# Mutations in a minibinder against a peptidase C39 domain-containing protein

The target was a peptidase C39 domain-containing protein from the Microgenomates group.

Target sequence: MLSSQLISMKPIKQDNPLGCAVACAAFILRITYGESLNLFKNGRNKANSTGFLCKEIIAVLEQIGFKYEYKHVNGKTKKKIRRLNSIVFLRRSKRYPRGHYMVRSANNRWMDPWINFPNKEIEAGCRGRLPERPIYGILEIE

Starting binder sequence: MATRRELILALARAMIEEAARYGASPEERRRIARKFRRRFVRKIGYGPASGARFPPRFVRRMVRRARAFVREEARRR

Folding the sequences together gives this model.
Amino acid sequence: MLSSQLISMKPIKQDNPLGCAVACAAFILRITYGESLNLFKNGRNKANSTGFLCKEIIAVLEQIGFKYEYKHVNGKTKKKIRRLNSIVFLRRSKRYPRGHYMVRSANNRWMDPWINFPNKEIEAGCRGRLPERPIYGILEIE
Amino acid sequence: MATRRELILALARAMIEEAARYGASPEERRRIARKFRRRFVRKIGYGPASGARFPPRFVRRMVRRARAFVREEARRR
């Protein structure tokens, strides 16, 4: 079992409409959303416009010293996305027109940076089940 | 006793906080982070399965060295 100090992170809400990736990185790195945003190239603009590709999240995590890779979610990777601090990208859908990132947290939960989407008063929280089909997993390399 | 992950997180927080104190731009912060990773993290940066443990006094010393590194980088700019 990992240290309880590493597992006891509070959910981190996104501060920008397309900033879920930034919140997921902040959660993994145990830093504030704003501190995380500063690690993303053109982060403030992209968090309000395009959002972030899986490779951009990987670059931020690697910059700090945690090696990650991204893979399609399939039979081989389906269990791997449940590892602590794995990030998933949920497919674009009616529920999430731009897709959505969430990160695997302690106690078999998922930290959701915008759990009350699309309420403009953004709140974060943890879910027992993913609210949409995951299509990419961003996985720490052992 | 700290794990490798806990040590990297402590060093990263120190680096980020120090860069903020000197008003580093986002670009400067990313540059400092890359140098920090090469200088500090790569030496202790074996995967999470390494099993390495670090005494609190070692962690505090490494944190002090990380902050000094950032201050020196700020001075060169």
């Amino acid at each position: 079992m990992l240290s309880s100090q590493l597992i006891s992170m509070k959910p981190i809400k996104q501060d920008n409409p397309l900033g879920c990736a930034v919140a997921c990185a902040a959660f993994i790195l145990r830093i504030t959303y704003g501190e995380s945003l500063n690690l993303f190239k053109n982060g403030r603009n992209k968090a309000n416009s395009t959002g972030f590709l899986c490779k951009e999240i990987i670059a931020v995590l690697e910059q700090i010293g945690f090696k990650y890779e991204y893979k399609h979610v399939n039979g081989k990777t389906k269990k791997k996305i449940r590892r602590l601090n794995s990030i998933v990208f949920l497919r674009r859908s009616k529920r999430y027109p731009r897709g959505h990132y969430m990160v695997r947290s302690a106690n078999n939960r998922w930290m959701d940076p915008w759990i009350n989407f699309p309420n403009k008063e953004i709140e974060a929280g943890c879910r027992g089940r993913l609210p949409e089909r995951p299509i990419y997993g961003i996985l720490e390399i052992e | 006793m700290a794990t490798r992950r806990e040590l990297i997180l402590a060093l990263a927080r120190a680096m980020i906080e120090e860069a903020a104190r000197y008003g580093a731009s986002p670009e400067e912060r990313r540059r400092i982070a890359r140098k920090f990773r090469r200088r500090f993290v790569r030496k202790i940066g074996y995967g999470p399965a390494s099993g390495a443990r670090f005494p609190p006094r070692f962690v505090r010393r490494m944190v002090r060295r990380a902050r000094a590194f950032v201050r020196e980088e700020a001075r060169r700019r």

Binding was never measured, and all structures and outcomes described here are computational predictions.

## I16V/R29K/R37V

Variant I16V/R29K/R37V had far lower predicted affinity than the parent sequence, meaning the best design to that point. Binder I16 had rested against target I31 and E35, R29 had grazed target N38, and R37 had hydrogen-bonded to the backbone of target E62. Valine shortens the reach at position 16 and cannot donate a side-chain hydrogen bond at 37. Either may have mattered, but the variant could not be placed reliably on the target.

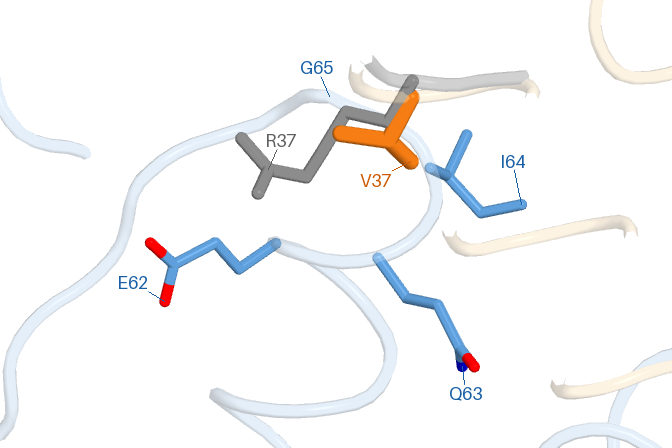
R37V laid onto the parent's pose near target E62, Q63, I64 and G65, with the old side chain gray, the new one orange and target residues blue. In every panel, a dashed line is a polar contact in that particular model; the text counts only contacts that most of the models share.

## L9K/P26D

With L9K/P26D installed, the binder was predicted to be far inferior, and no dependable complex emerged. L9, on the binder's first helix, had lain against target L29, R30 and F66, whereas P26 on the second helix only brushed target N38. Putting a charge into the largely hydrophobic site around position 9 was the likelier cause.

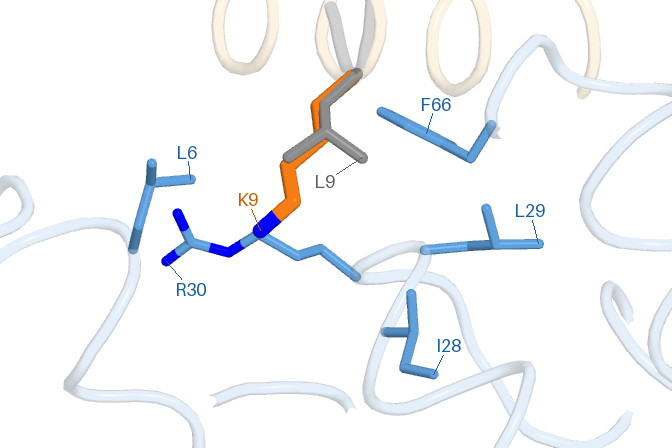
L9K superimposed on the parent's pose beside target L29, R30 and F66.

## R4E/L9P/P48D

When it came to R4E/L9P/P48D, modelled binding became much worse, leaving the binder's position uncertain. Proline at 9 removed the leucine from the target's L29/F66 patch and would be expected to disrupt the helix. Binder R4 had skimmed target G65, and loop residue P48 had met target E142, which an aspartate might repel.

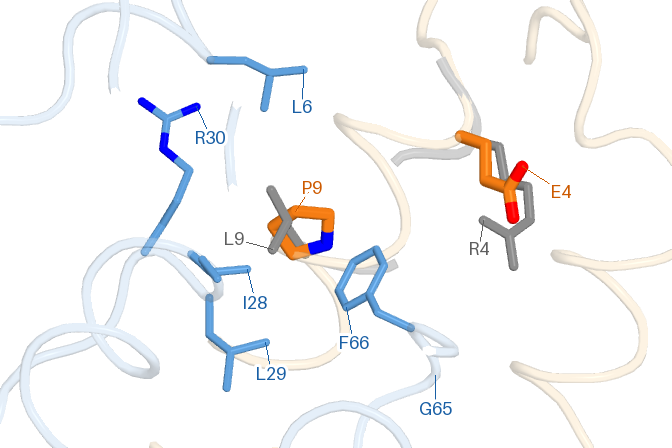
L9P and R4E laid onto the parent's pose near target L29, R30, G65 and F66.

## P26S/F36Y

P26S/F36Y probably impaired binding severely, according to the prediction, which yielded no trustworthy pose. Both residues lay on the binder's second helix, with P26 just reaching target N38 and F36 just reaching target I64. Such slight contacts did not explain the size of the loss.

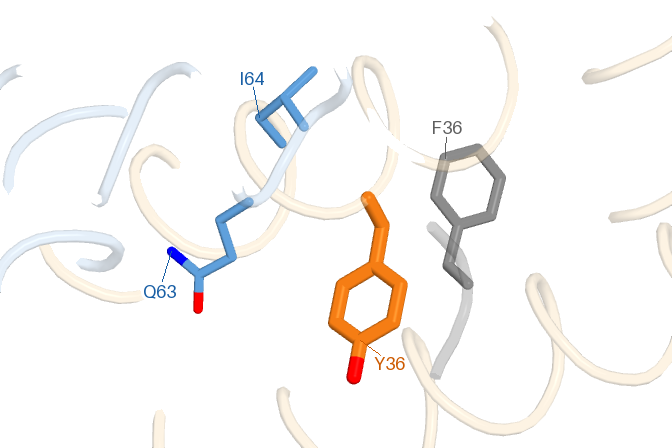
F36Y superimposed on the parent's pose next to target Q63 and I64.

## A10E/P48R/P56Y

Variant A10E/P48R/P56Y had higher predicted affinity and became the parent sequence. Binder A10 had made no lasting contact, but glutamate reached lightly to L2 and Q5 near the target's N-terminus. R48 only grazed target E142, although its charge was complementary, and Y56 on the third helix had no consistent partner. Binder A33 and R34 loosened from target Q63. The gain could not be assigned to any one mutation.

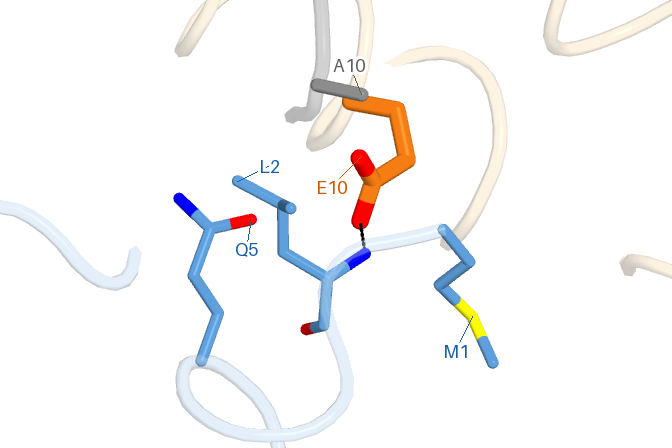
A10E beside target M1, L2 and Q5.

## L9F/R37Q

With L9F/R37Q installed, the binder was expected to be far weaker. Binder F9 kept target L29 and R30 and reached Q5, but lost F66, suggesting that the ring fitted less well than leucine. Binder Q37 stayed against target Q63 without the hydrogen bond to the E62 backbone. Binder A12 also parted from target I64.

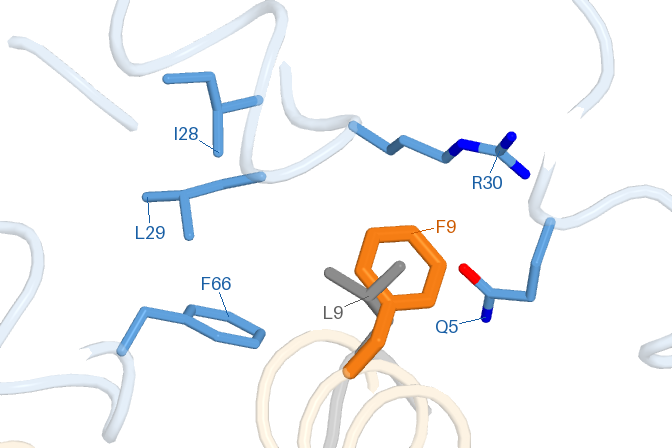
L9F among target Q5, L29, R30 and F66.

## I8E/L9F/A33F

For I8E/L9F/A33F, computed binding fell sharply, and no credible pose was found. Binder I8 and L9 had both leaned on target F66, so the variant placed a carboxylate and a bulkier ring against one hydrophobic surface. The large side chain at binder position 33, where alanine had brushed target Q63, may have added crowding.

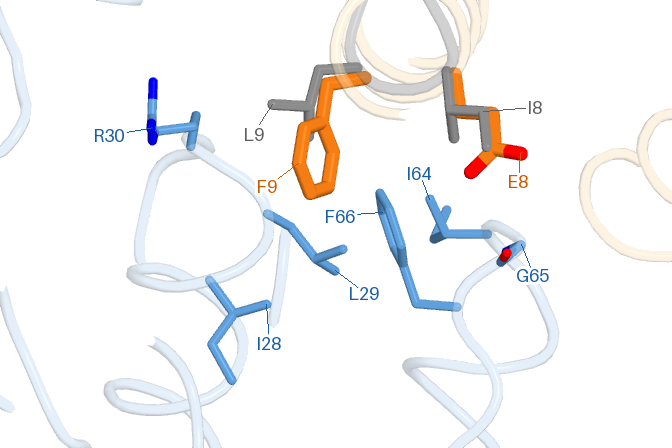
L9F and I8E laid onto the parent's pose near target L29, I64 and F66.

## I32L/R37H

I32L/R37H was predicted to improve binding greatly, and both mutations were carried forward. Binder R37 had hydrogen-bonded to the backbone of target E62, while histidine bonded to the backbones of both E62 and Q63. Binder R4 gained a hydrogen bond to the target G65 backbone, and A33 and R34 settled back against target Q63.

A compact hydrogen-bond donor plausibly suited this end of the target helix, where backbone carbonyls tend to be exposed. Neither residue at binder position 32 touched the target consistently, though an indirect contribution from leucine remained possible.

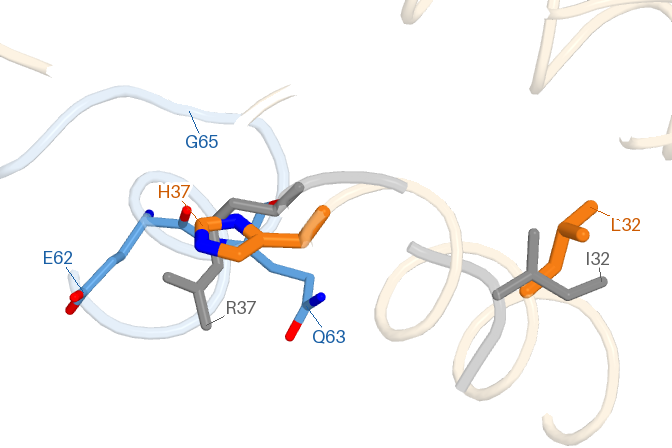
R37H and I32L, with target E62, Q63 and G65.

## Y46T/R48D

Variant Y46T/R48D had lower predicted affinity than the parent sequence. In the binder's loop, Y46 had lain along target K67 and R48 against target E142, and neither replacement kept its contact. Threonine was probably too short to reach the lysine, while aspartate carried the same charge as the target glutamate.

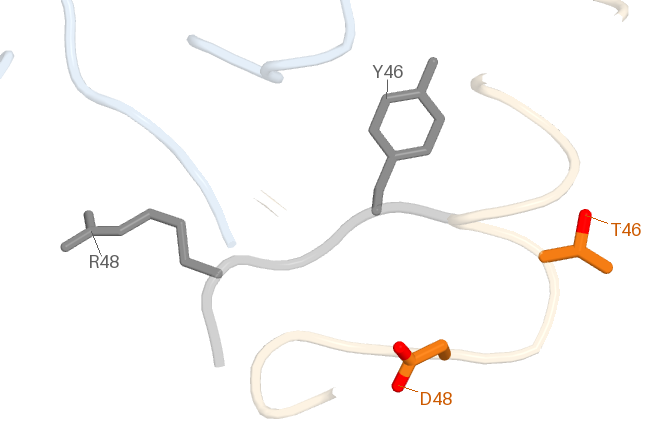
R48D and Y46T with the parent laid onto the variant's pose, and no target residue near enough to draw.

## A33N/Y46H

With A33N/Y46H installed, the modelled binder was much poorer. Binder H46 preserved the contact with target K67, but N33 traded alanine's close fit against target Q63 for glancing contacts with L39, Q63 and I64. Binder H37 lost its bond to the target Q63 backbone, suggesting that the larger residue one turn away had disturbed the helix's seating.

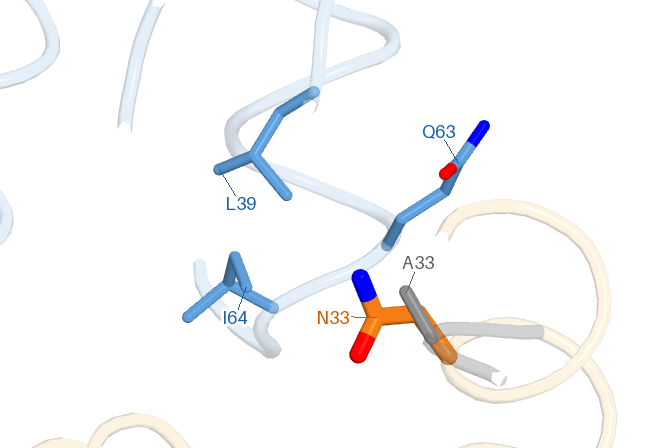
A33N near target L39, Q63 and I64.

## R34Q/Y56F

When it came to R34Q/Y56F, predicted binding got worse. Binder Q34 lay against target Q63 as the arginine had. Binder Y56, which in this parent sequence touched target L2, lost that contact on becoming phenylalanine. The hydroxyl may have helped position the ring, although removing the charge at 34 could also have mattered.

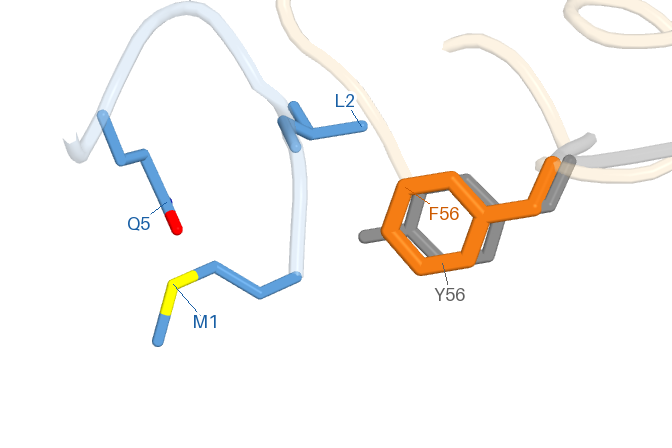
Y56F beside target M1, L2 and Q5.

## R29K/R30W/Y46R

R29K/R30W/Y46R was computed to impair binding heavily. Binder K29 retained target N38, and W30 covered target L39, F40 and K41, with a backbone hydrogen bond to L39 replacing arginine's to F40. Binder R46 lost target K67, perhaps through repulsion between like charges, and A33 left target Q63. Whatever the tryptophan offered did not rescue the combination.

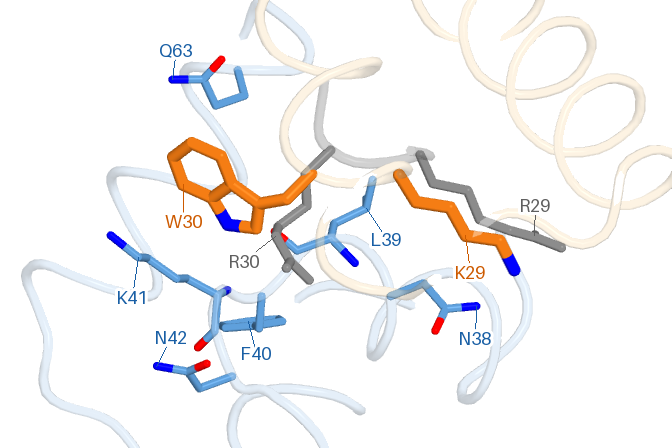
R30W and R29K alongside target N38, L39, F40 and K41.

## E10A/A12I

Variant E10A/A12I showed a large drop in predicted affinity. Returning binder position 10 to alanine removed its contact with target L2, which binder Y56 lost as well. Binder I12 reached only target I64, as alanine had, so its β-branched bulk found no new partner. The bond from binder H37 to the target Q63 backbone also disappeared.

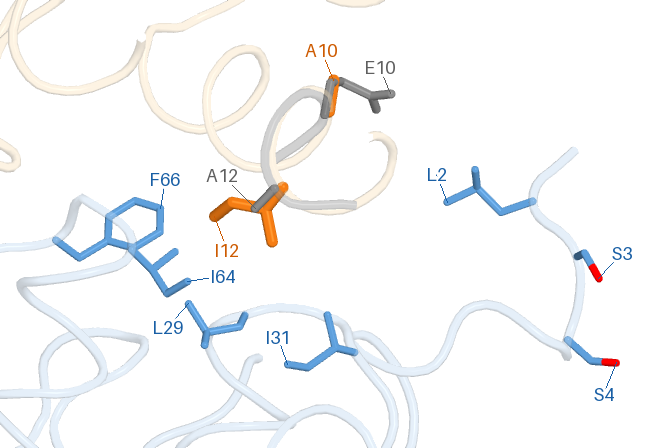
E10A and A12I, with target L2, S3, S4, L29, I31 and I64.

## P26D/A33E

With P26D/A33E installed, the binder was predicted to be greatly inferior. Binder D26 gave up proline's faint contact with target N38, and E33 merely skimmed target L39 and Q63, again suggesting little room for more than alanine. Binder R4 and R5 lost their hydrogen bonds to the backbones of target G65 and I28, and a new salt bridge from R5 to target E140 did not compensate.

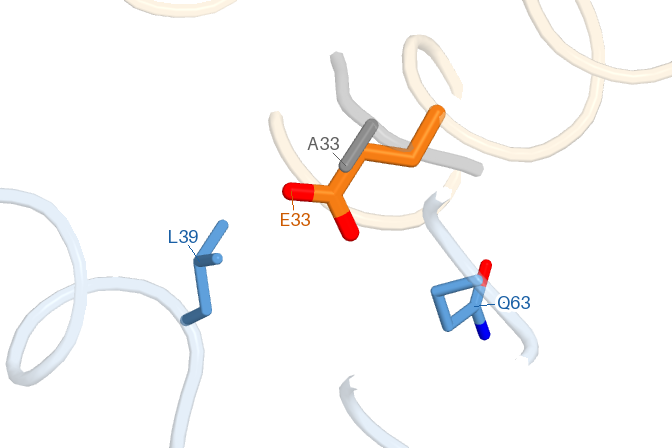
A33E near target L39 and Q63.

## R4K/M15S

In the case of R4K/M15S, modelled binding deteriorated markedly. Binder K4 lacked arginine's hydrogen bond to the target G65 backbone and only brushed E142, so positive charge alone seemed insufficient there. Binder S15 lost methionine's light touch on target I64. Binder R5 again exchanged the target I28 backbone for E140.

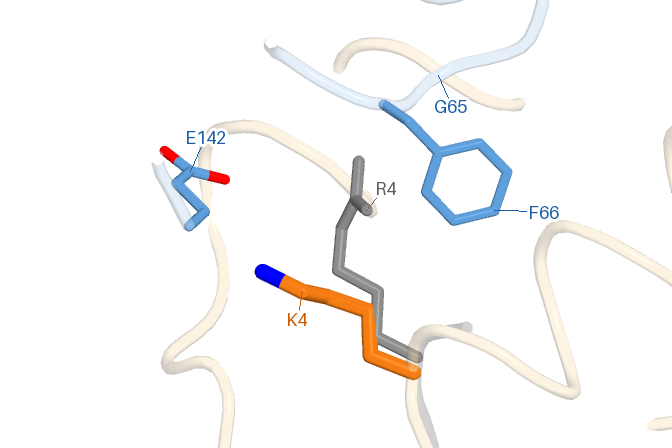
R4K near target G65, F66 and E142.

## E10I/R48E

E10I/R48E probably weakened binding a great deal, judging by the prediction. Binder I10 contacted target L2 and L6, but could not accept side-chain hydrogen bonds as glutamate can. Binder E48 withdrew from target E142, consistent with the repulsion inferred for aspartate. The hydrogen bonds from binder R4 and R5 to the target backbone were also lost.

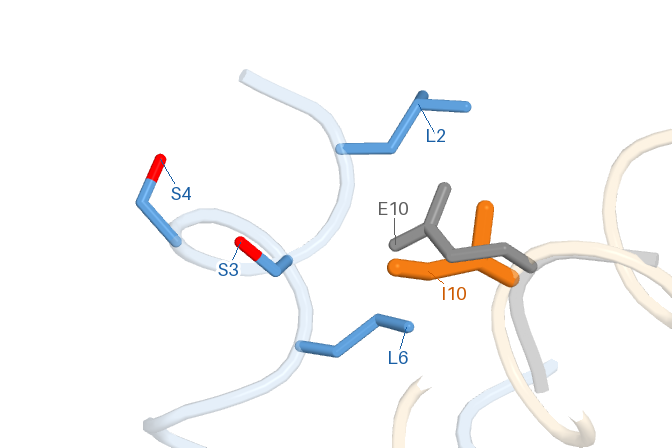
E10I beside target L2, S3, S4 and L6.

## A2L/L9E

Variant A2L/L9E had much lower predicted affinity and no well-defined binding position. Binder A2 had only grazed target L2, whereas binder L9 had nestled among target S4, L29, R30 and F66. The cost of burying a carboxylate there probably outweighed any attraction to target R30.

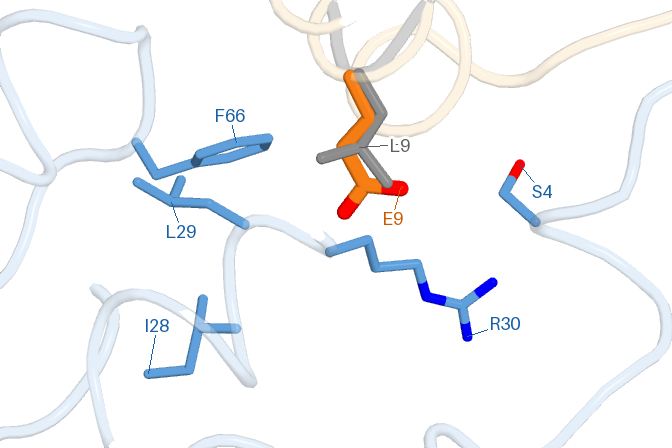
L9E superimposed on the parent's pose near target S4, L29, R30 and F66.

## E10L/R13Y/R34T

With E10L/R13Y/R34T installed, the binder was expected to be far inferior. Binder L10 met target L2 and L6, much as isoleucine had, and T34 formed a hydrogen bond to target Q63. However, binder Y13 only grazed target I31, forfeiting arginine's bond to the target R30 backbone, and binder R4 released target G65. The new contacts apparently could not replace these polar anchors.

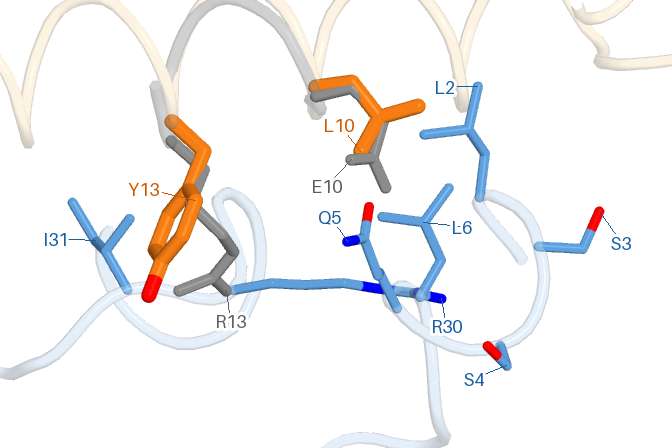
E10L and R13Y, with target L2, L6, R30 and I31.

## A12L/A66T

When it came to A12L/A66T, predicted binding got better, and the variant became the parent sequence. Binder A12 had touched only target I64, whereas leucine spanned L29, I31 and I64. It seemed to fill a hydrophobic hollow that isoleucine, branching nearer the backbone, had not. Binder I8 gained target G65, while A33 lost target Q63. Position 66, on the binder's third helix, made no stable contact before or after, making leucine the likelier, though unproven, source of the gain.

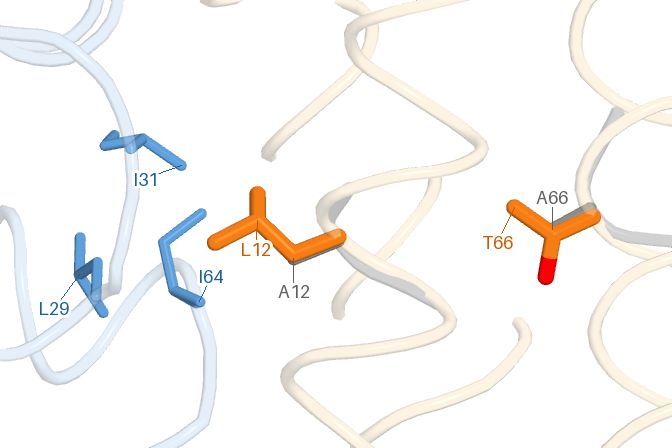
A12L and A66T, with target L29, I31 and I64.

## The final design

The best design carried A10E/A12L/I32L/R37H/P48R/P56Y/A66T. It was predicted to bind far better than the starting design, with a confidently modelled interface.

Final binder sequence: MATRRELILELLRAMIEEAARYGASPEERRRLARKFHRRFVRKIGYGRASGARFPYRFVRRMVRRTRAFVREEARRR

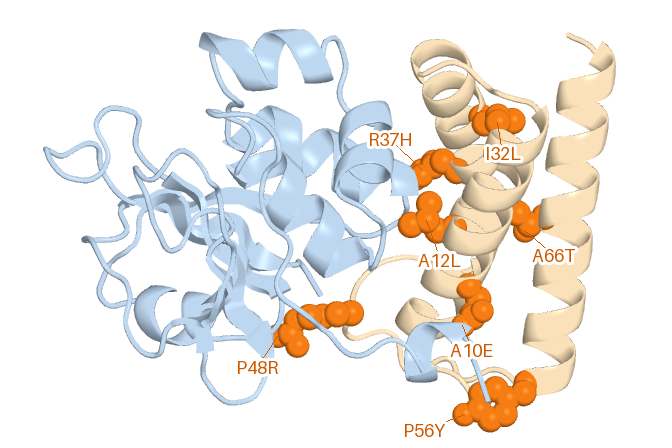
The whole final complex, with the target pale blue, the binder pale orange and side chains that differ from the start as orange spheres.

## What the predictions favored

The predictions favored a hydrophobic core on the binder's first helix, with I8, L9, L12 and I16 covering target L29, I31, I64 and F66. Leucine suited positions 9 and 12. Every variant that replaced L9, whether with a charged residue, proline or phenylalanine, fared far worse, although each carried other mutations too.

Around this core, the favored side chains donated hydrogen bonds to the target backbone: binder R4 to G65, R5 to I28, R13 to R30, and H37 to E62 and Q63. Binder R13 also formed a salt bridge with target E35. Along the second helix, binder R30 bonded to the backbone of target N38, and R34 lay against target Q63.

The target's N-terminus appeared to prefer partners capable of hydrogen bonding. In the final model, binder E10 bonded to target S3 and S4, while Y56 touched target L2 and bonded to Q5. Binder Y46 supplied an aromatic surface for target K67.

Within the limits of mutations tested in combination, the predictions argued against charge in the hydrophobic core, nonpolar replacements for binder E10, anything larger than alanine at position 33, and acidic residues at position 48 near target E142. They also disfavored giving up hydrogen bonds to the target backbone, a loss that the salt bridge from binder R5 to target E140 never offset.